# Nanobody design against a Streptomyces anti-sigma factor antagonist

The site on this Streptomyces anti-sigma factor antagonist is a mostly helical surface where leucine, isoleucine and valine lie among arginines and small polar residues. A binder has to cover the nonpolar groups while leaving their polar neighbours either a partner or access to water. All structures here are computer-generated, and every effect on binding is predicted from them rather than measured.

Target sequence: MTEPLSLSVHHADGPLALLRVEGELDLETAPTLRSRGLELMDAGRHHLVLDLAPVPFCDSSGLNAFINLLRHAGEHNGSLTLAAPPHSLSRLLELTGVGRLIPVHASADDALAAVRAGLGGTAPEPPQESGPDAGRPQD

Starting nanobody (VHH) sequence: QVQLVESGGGLVQAGGSLRLSCAASGFPEAPDYMAWYRQAPGKEREWVAAIVTSLGRTKYADSVKGRFTISRDNAKNTVYLQMNSLKPEDTAVYYCYVLDEGEYWGQGTQVTVSA

Here is the predicted structure of the unmutated complex.
Amino acid sequence: MTEPLSLSVHHADGPLALLRVEGELDLETAPTLRSRGLELMDAGRHHLVLDLAPVPFCDSSGLNAFINLLRHAGEHNGSLTLAAPPHSLSRLLELTGVGRLIPVHASADDALAAVRAGLGGTAPEPPQESGPDAGRPQD
Amino acid sequence: QVQLVESGGGLVQAGGSLRLSCAASGFPEAPDYMAWYRQAPGKEREWVAAIVTSLGRTKYADSVKGRFTISRDNAKNTVYLQMNSLKPEDTAVYYCYVLDEGEYWGQGTQVTVSA
Repeated sequence: MTEPLSLSVHHADGPLALLRVEGELDLETAPTLRSRGLELMDAGRHHLVLDLAPVPFCDSSGLNAFINLLRHAGEHNGSLTLAAPPHSLSRLLELTGVGRLIPVHASADDALAAVRAGLGGTAPEPPQESGPDAGRPQD
Repeated sequence: QVQLVESGGGLVQAGGSLRLSCAASGFPEAPDYMAWYRQAPGKEREWVAAIVTSLGRTKYADSVKGRFTISRDNAKNTVYLQMNSLKPEDTAVYYCYVLDEGEYWGQGTQVTVSA
């Protein structure tokens, strides 16, 4: 039997990585996602974005894997972000409240931009203080 | 055997307080995601508050933020929902929820807030 879950790393840049998740997340496949995410985080990718666009089904085992990864990221001052969940998965995240505990974005590009901004990326005009996004109120 | 034991529900006047508790037992490992839901008559069950117990991270529905506090007992798999400044709109059956390998629900405890 061919493996039902395909995982590939994209946009690996310093502490940030996007992991594309393709296939169903259930009791049989969720451990594979968890193991791969932990490997990436232990290898220095403390800020992980999961691209869920090609995930047609996710049950409680998949959600539990997300919670496990969130915990591990938190232990390393990192982050877990979910991107592009299909409608049924978005609904599950809403109903269970998991989508309130883990940031969710409509697209991988939006998720990557948000994570990069949190790492001190795109600030409005001049950073006057040592903060990474030195706010620039009107002077 | 997995058990979720809820307690603390009852009748209270508007503006009053109640503290709900949910003791979780029988899980092979301590569950990490525990939450409270509620269901008013004729409405869908709605998420109220949750805690990731290992991280102490909490989140609340907007309708209860600032009035309700979810917390845990450090020595037990028990979570609490402290409900202050209660309103008639908070009247519902409150359910304990645990996410582990599966979803687990308590039987529910009735909270009734009279005007």

Residues are numbered sequentially along each chain, not by an antibody scheme. Every substitution is made in the binder, on the best design so far.

Design 1. Against the starting design, the variant with Tyr33Asn in CDR1 and Lys59His in CDR2 loses heavily on predicted affinity. Tyr33 lies against the target's Ile67, Val98 and Leu101 and hydrogen-bonds to the backbone of Thr96, while Lys59 also meets target Leu101. The variant has no reliable modelled placement. Losing the aromatic ring is a plausible cause, but the two substitutions cannot be separated, and neither is kept.

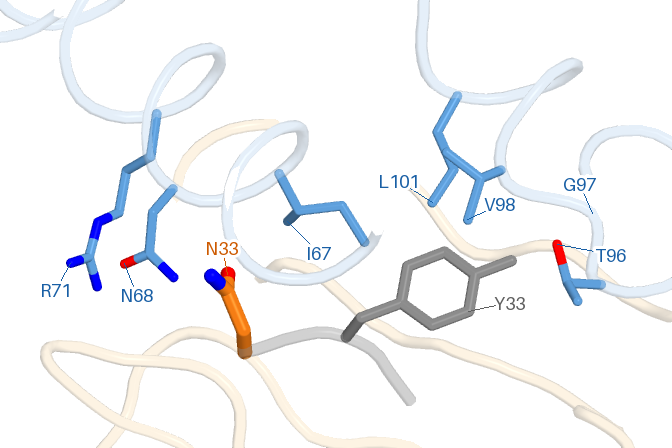
Tyr33Asn, with the old side chain gray, the new one orange, and target residues including Ile67, Thr96, Val98 and Leu101 blue. In every panel, a dashed line is a polar contact in that particular model; the discussion ignores those that don't recur across predictions.

Design 2. With Asp32Glu in CDR1 and Val52Ile in CDR2, predicted affinity increases relative to the best design so far. Glu32 keeps the salt bridge to target Arg71, and its longer side chain now also rests against that arginine. Ile52 retains valine's contact with target Leu101 and extends to Ile67 and Leu70. Either added carbon could improve the fit, and both substitutions are carried forward.

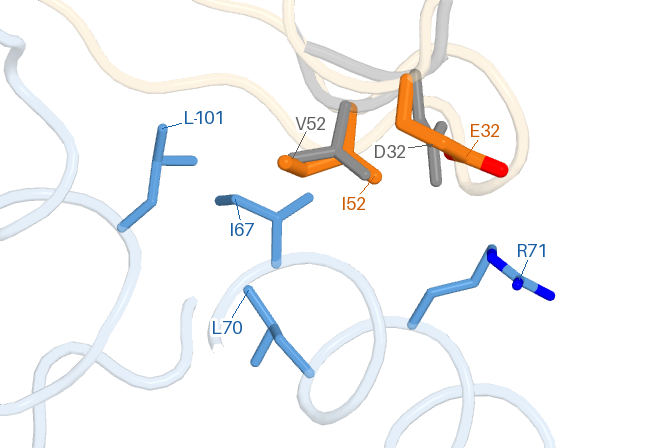
Val52Ile and Asp32Glu with target Ile67, Leu70, Arg71 and Leu101.

Design 3. For the Ser54Trp variant in CDR2, computed affinity declines sharply. Ser54 sits against target Arg71, whereas with tryptophan no dependable complex emerges. The indole is probably too bulky for the space beside the target helix, so serine stays.

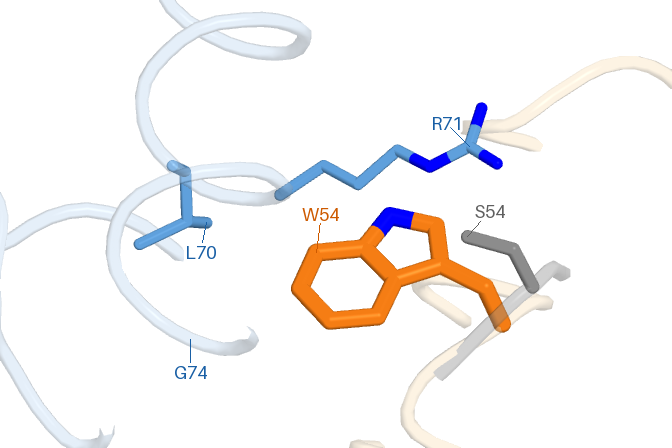
Ser54Trp with target Leu70, Arg71 and Gly74.

Design 4. The predicted effect of Gly56Leu in CDR2 is to weaken binding. Neither residue makes a lasting contact with the target, so the contacts do not explain the result. Glycine may allow a loop conformation that is less comfortable for leucine, and it is retained.

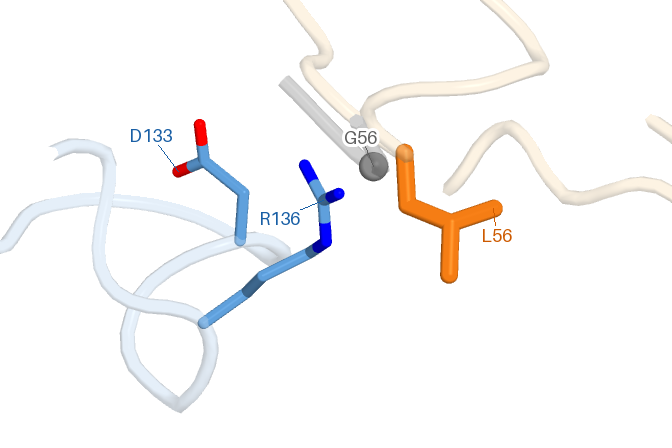
Gly56Leu with target Asp133 and Arg136.

Design 5. Once Tyr33Gln in CDR1 and Tyr97Phe in CDR3 are introduced, the modelled interaction weakens greatly. The variant cannot be placed on the target with any certainty. Glutamine can hydrogen-bond but lacks the broad ring that Tyr33 lays over target Ile67, Val98 and Leu101. Tyr97 only grazes target Thr96, though losing its hydroxyl may also contribute. Both tyrosines stay.

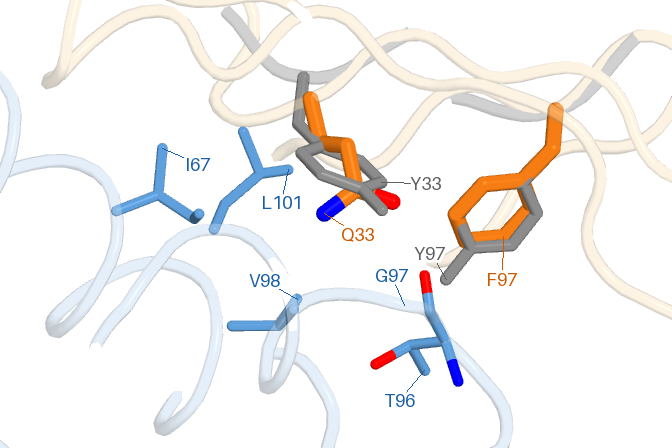
Tyr33Gln and Tyr97Phe, with the variant laid onto the earlier design's pose, beside target Ile67, Thr96, Val98 and Leu101.

Design 6. Against the best design so far, the Ala30Arg variant in CDR1 wins on predicted affinity. Position 30 has no consistent target contact before or after, which leaves the gain unexplained by the interface. An effect on loop shape or overall charge is possible. Arg30 is carried forward.

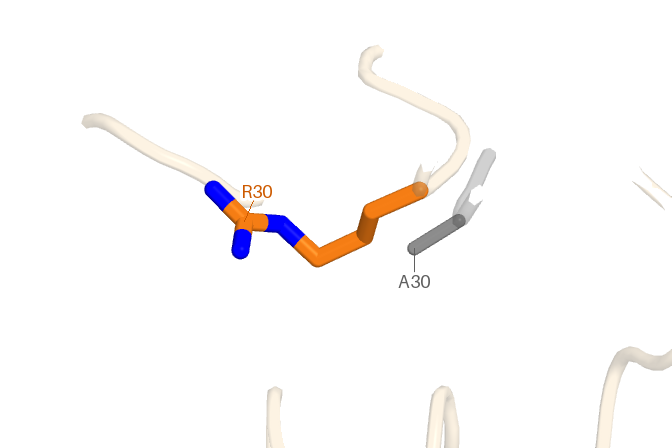
Ala30Arg, with no target residue close enough to be drawn.

Design 7. With Leu55Asn in CDR2, predicted affinity falls far below that of the best design so far. Leu55 lies against target Arg71 and Gly74, and the variant yields no trustworthy bound arrangement. A glycine leaves a helix surface exposed, and leucine probably covers it better than the polar amide of asparagine can. Leu55 stays.

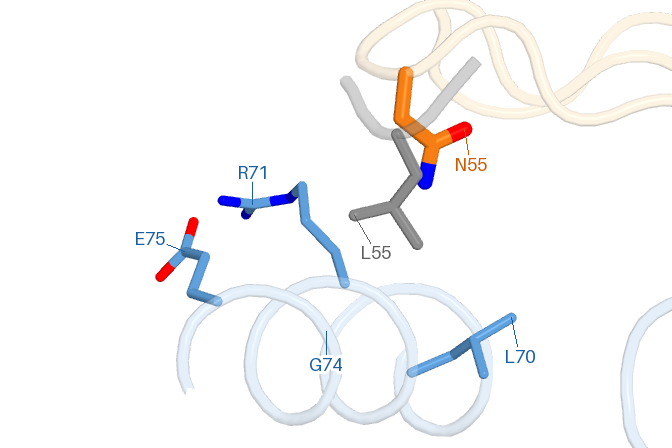
Leu55Asn with target Leu70, Arg71, Gly74 and Glu75.

Design 8. For the Glu101Ser variant in CDR3, computed affinity holds about steady. Both residues hydrogen-bond to target Ser60 and Ser61 through their own backbone, which may be why the glutamate side chain is dispensable. Elsewhere, binder Lys59 gains a contact with target Arg100, without evident net benefit. The substitution is not adopted.

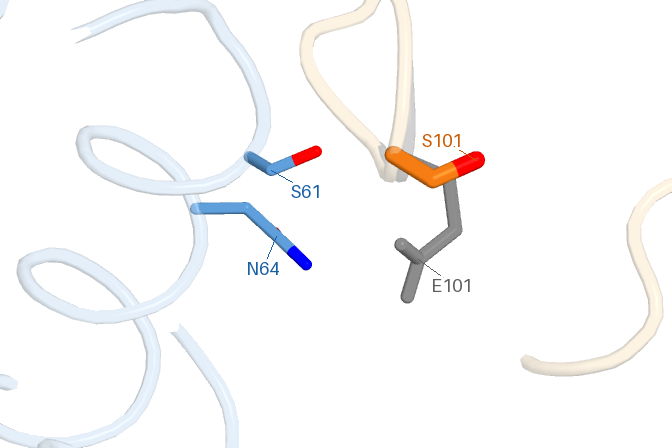
Glu101Ser, with the old binder laid onto the new pose, beside target Ser61 and Asn64.

Design 9. Glu32Tyr in CDR1 is predicted to weaken binding severely. Glu32 both leans on target Arg71 and pairs with its charge, while the tyrosine variant has no well-defined position on the target. A neutral ring cannot form the salt bridge, and its bulk may add to the cost. Glu32 remains.

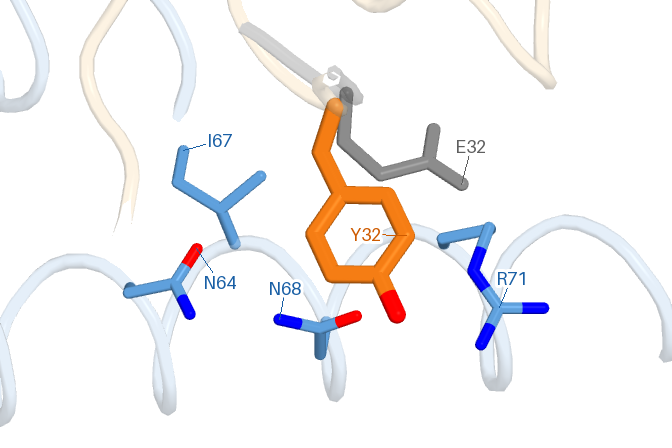
Glu32Tyr, with the variant laid onto the earlier design's pose, beside target Asn64, Ile67, Asn68 and Arg71.

Design 10. Once Ser54Thr is introduced in CDR2, the modelled interaction weakens. Threonine touches target Arg71 as serine does, and binder Glu32 even gains a hydrogen bond to target Asn68, so the contacts alone do not account for the loss. Together with the tryptophan result, it suggests that this position tolerates little bulk, even an added methyl group. Threonine is dropped.

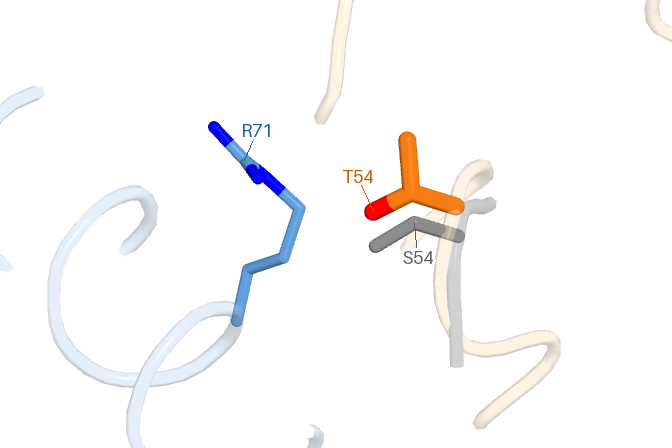
Ser54Thr with target Arg71.

Design 11. Against the best design so far, the Tyr97Leu variant in CDR3 loses by a wide margin on predicted affinity. Tyrosine's light touch on target Thr96 disappears, as does the hydrogen bond between the backbone of binder Glu101 and target Ser60. That second loss suggests that Tyr97 helps hold CDR3 in position despite making little contact itself. Tyr97 is retained.

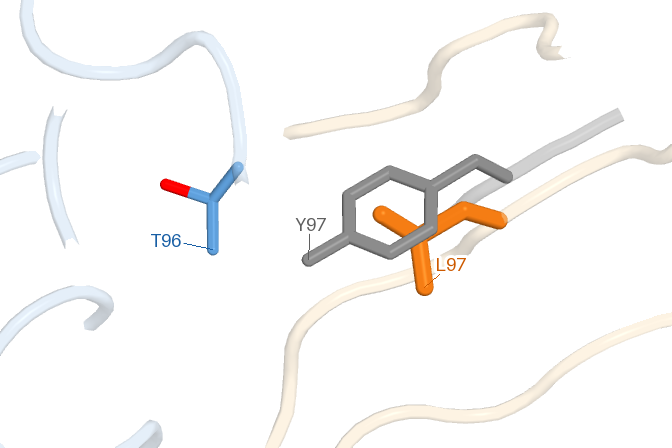
Tyr97Leu with target Thr96.

Design 12. With the reversion Ile52Val in CDR2, predicted affinity roughly matches that of the best design so far. Valine keeps the contact with target Leu101 but gives up Ile67 and Leu70, while binder Lys59 picks up target Arg100. Isoleucine's extra reach thus seems to matter little in this background, which points indirectly to Asp32Glu as the more useful part of design 2. Ile52 stays.

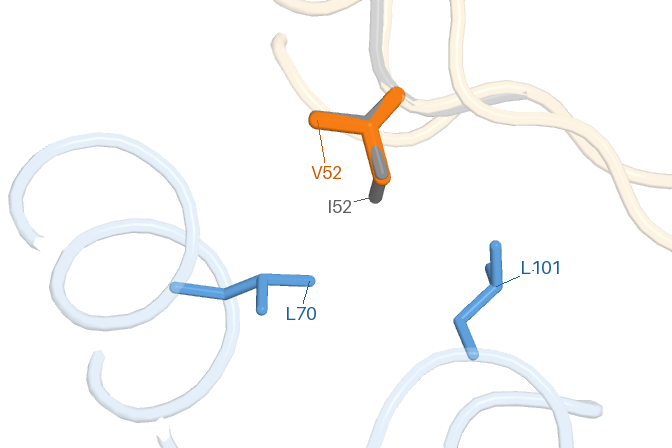
Ile52Val, with the old binder laid onto the new pose, beside target Leu70 and Leu101.

Design 13. For the Tyr33His variant in CDR1, computed affinity declines steeply. No convincing complex is obtained, and this time position 33 is changed alone. Histidine is aromatic but smaller and more polar, so it probably cannot both cover target Ile67, Val98 and Leu101 and reach the Thr96 backbone. Tyr33 is kept.

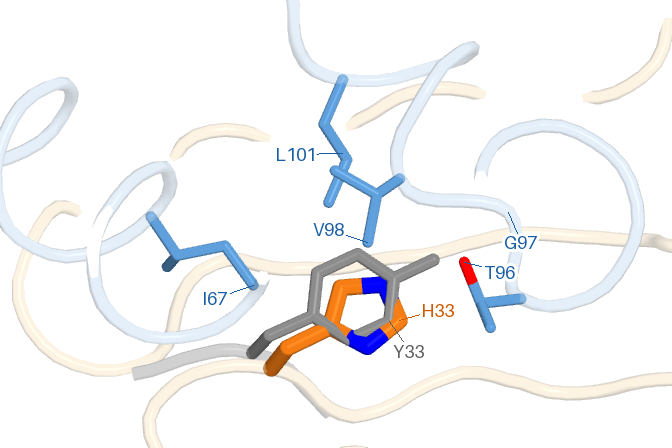
Tyr33His with target Ile67, Thr96, Gly97, Val98 and Leu101.

Design 14. The predicted effect of Ala50Val in CDR2 with Asp100Gly in CDR3 is to weaken binding greatly. Ala50 just brushes target Leu101, and Asp100 is similarly marginal at target Ser60 and Asn64. The variant's placement is too uncertain to read contacts from. Valine might crowd the interface, or glycine might loosen CDR3, but neither is tested alone. Both are discarded.

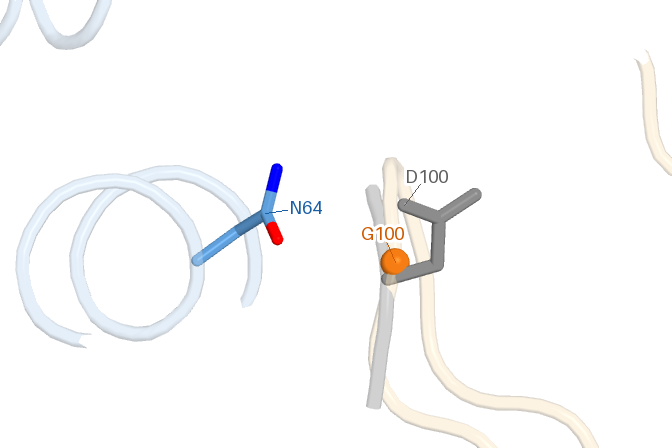
Asp100Gly with target Asn64.

Design 15. Once Ser54Gly is introduced in CDR2, the modelled interaction strengthens. Serine's contact with target Arg71 fades to a faint touch. With threonine worse than serine and tryptophan far worse, the predictions at this position follow size. Removing the side chain may give the arginine room or let the loop turn more easily. Gly54 is carried forward.

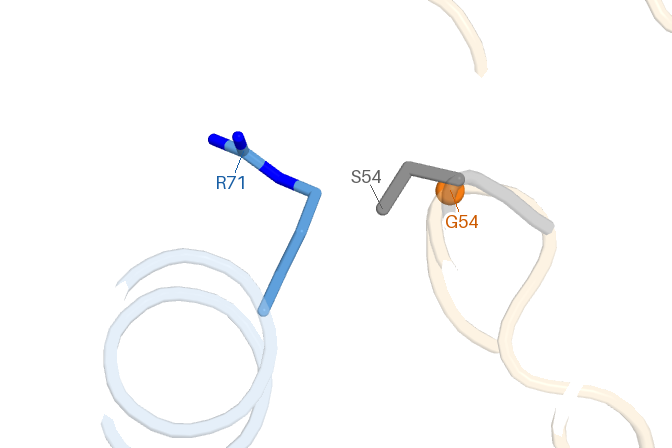
Ser54Gly with target Arg71.

Design 16. Against the best design so far, the Tyr33Phe variant in CDR1 loses heavily on predicted affinity. The ring still meets target Ile67, Val98 and Leu101 and now touches Gly97, a contact that binder Trp47 loses. The hydrogen bond to the target's Thr96 backbone is gone. Since only the hydroxyl is removed, that bond appears important, perhaps also for seating the ring. Tyr33 stays.

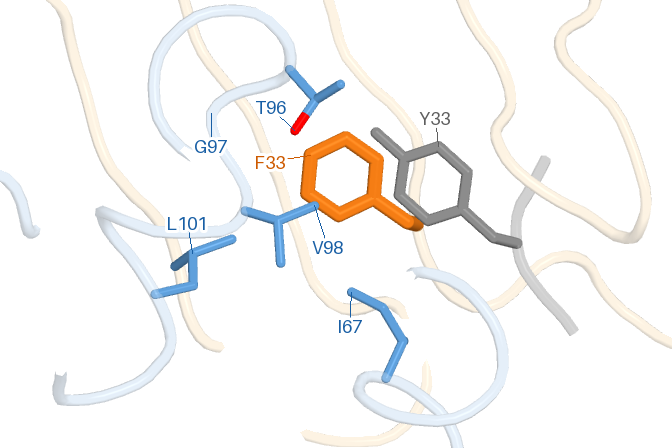
Tyr33Phe with target Ile67, Thr96, Gly97, Val98 and Leu101.

Design 17. With Glu101Ile in CDR3, predicted affinity increases relative to the best design so far. In this background Glu101 already touches target Leu27. Isoleucine keeps that contact and the backbone hydrogen bonds to target Ser60 and Ser61, the latter now backbone to backbone. Binder Leu55 also gains a contact with target Glu75. Because serine merely tied earlier, a nonpolar partner for Leu27 is a likelier explanation than removal of the charge alone. Ile101 is kept.

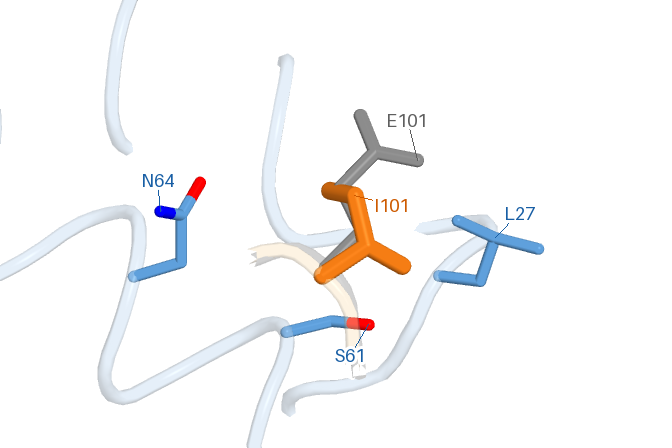
Glu101Ile with target Leu27, Ser61 and Asn64.

Design 17 is the best overall. It carries Ala30Arg, Asp32Glu, Val52Ile, Ser54Gly and Glu101Ile, has a confidently modelled interface, and is predicted to bind far better than the starting nanobody.

Final sequence: QVQLVESGGGLVQAGGSLRLSCAASGFPERPEYMAWYRQAPGKEREWVAAIITGLGRTKYADSVKGRFTISRDNAKNTVYLQMNSLKPEDTAVYYCYVLDIGEYWGQGTQVTVSA

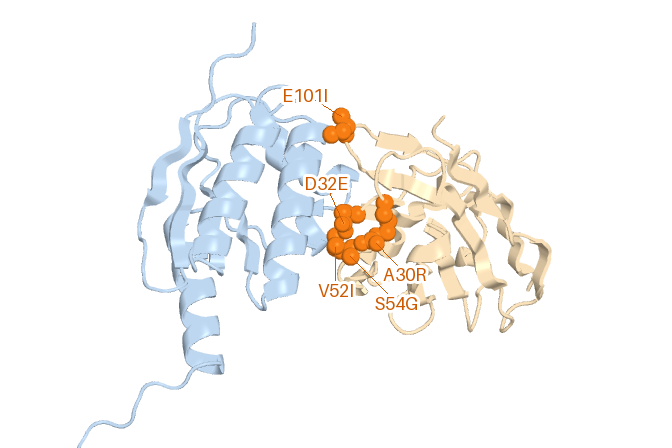
The whole final complex, with the target pale blue, the binder pale orange and the side chains that differ from the start as orange spheres.

Against this target, the predictions favor a tyrosine at binder position 33, with its ring on target Ile67, Val98 and Leu101 and its hydroxyl at the Thr96 backbone. Around target Arg71, they favor a binder with glutamate at 32 for the salt bridge, leucine at 55 for nonpolar cover and glycine at 54. Isoleucine suits binder position 101, beside target Leu27, where the binder's backbone bonds to Ser60 and Ser61. Valine and isoleucine serve about equally at 52. Binder Arg30, Gly56 and Tyr97 are preferred despite little or no direct contact.

The rest of the modelled interface comes from binder Tyr37, bonded to the target backbone at Leu95 and Thr96, from Trp47, Arg57 and Lys59 around target Gly97, Arg100 and Leu101, and from Leu99 against target Ser60 and Leu63. None of these binder positions is varied alone, so their preferences remain open. The predictions argue against added bulk at 54, a polar amide at 55, a neutral ring in place of the acid at 32, leucine at 56 or 97, and even conservative replacement of Tyr33.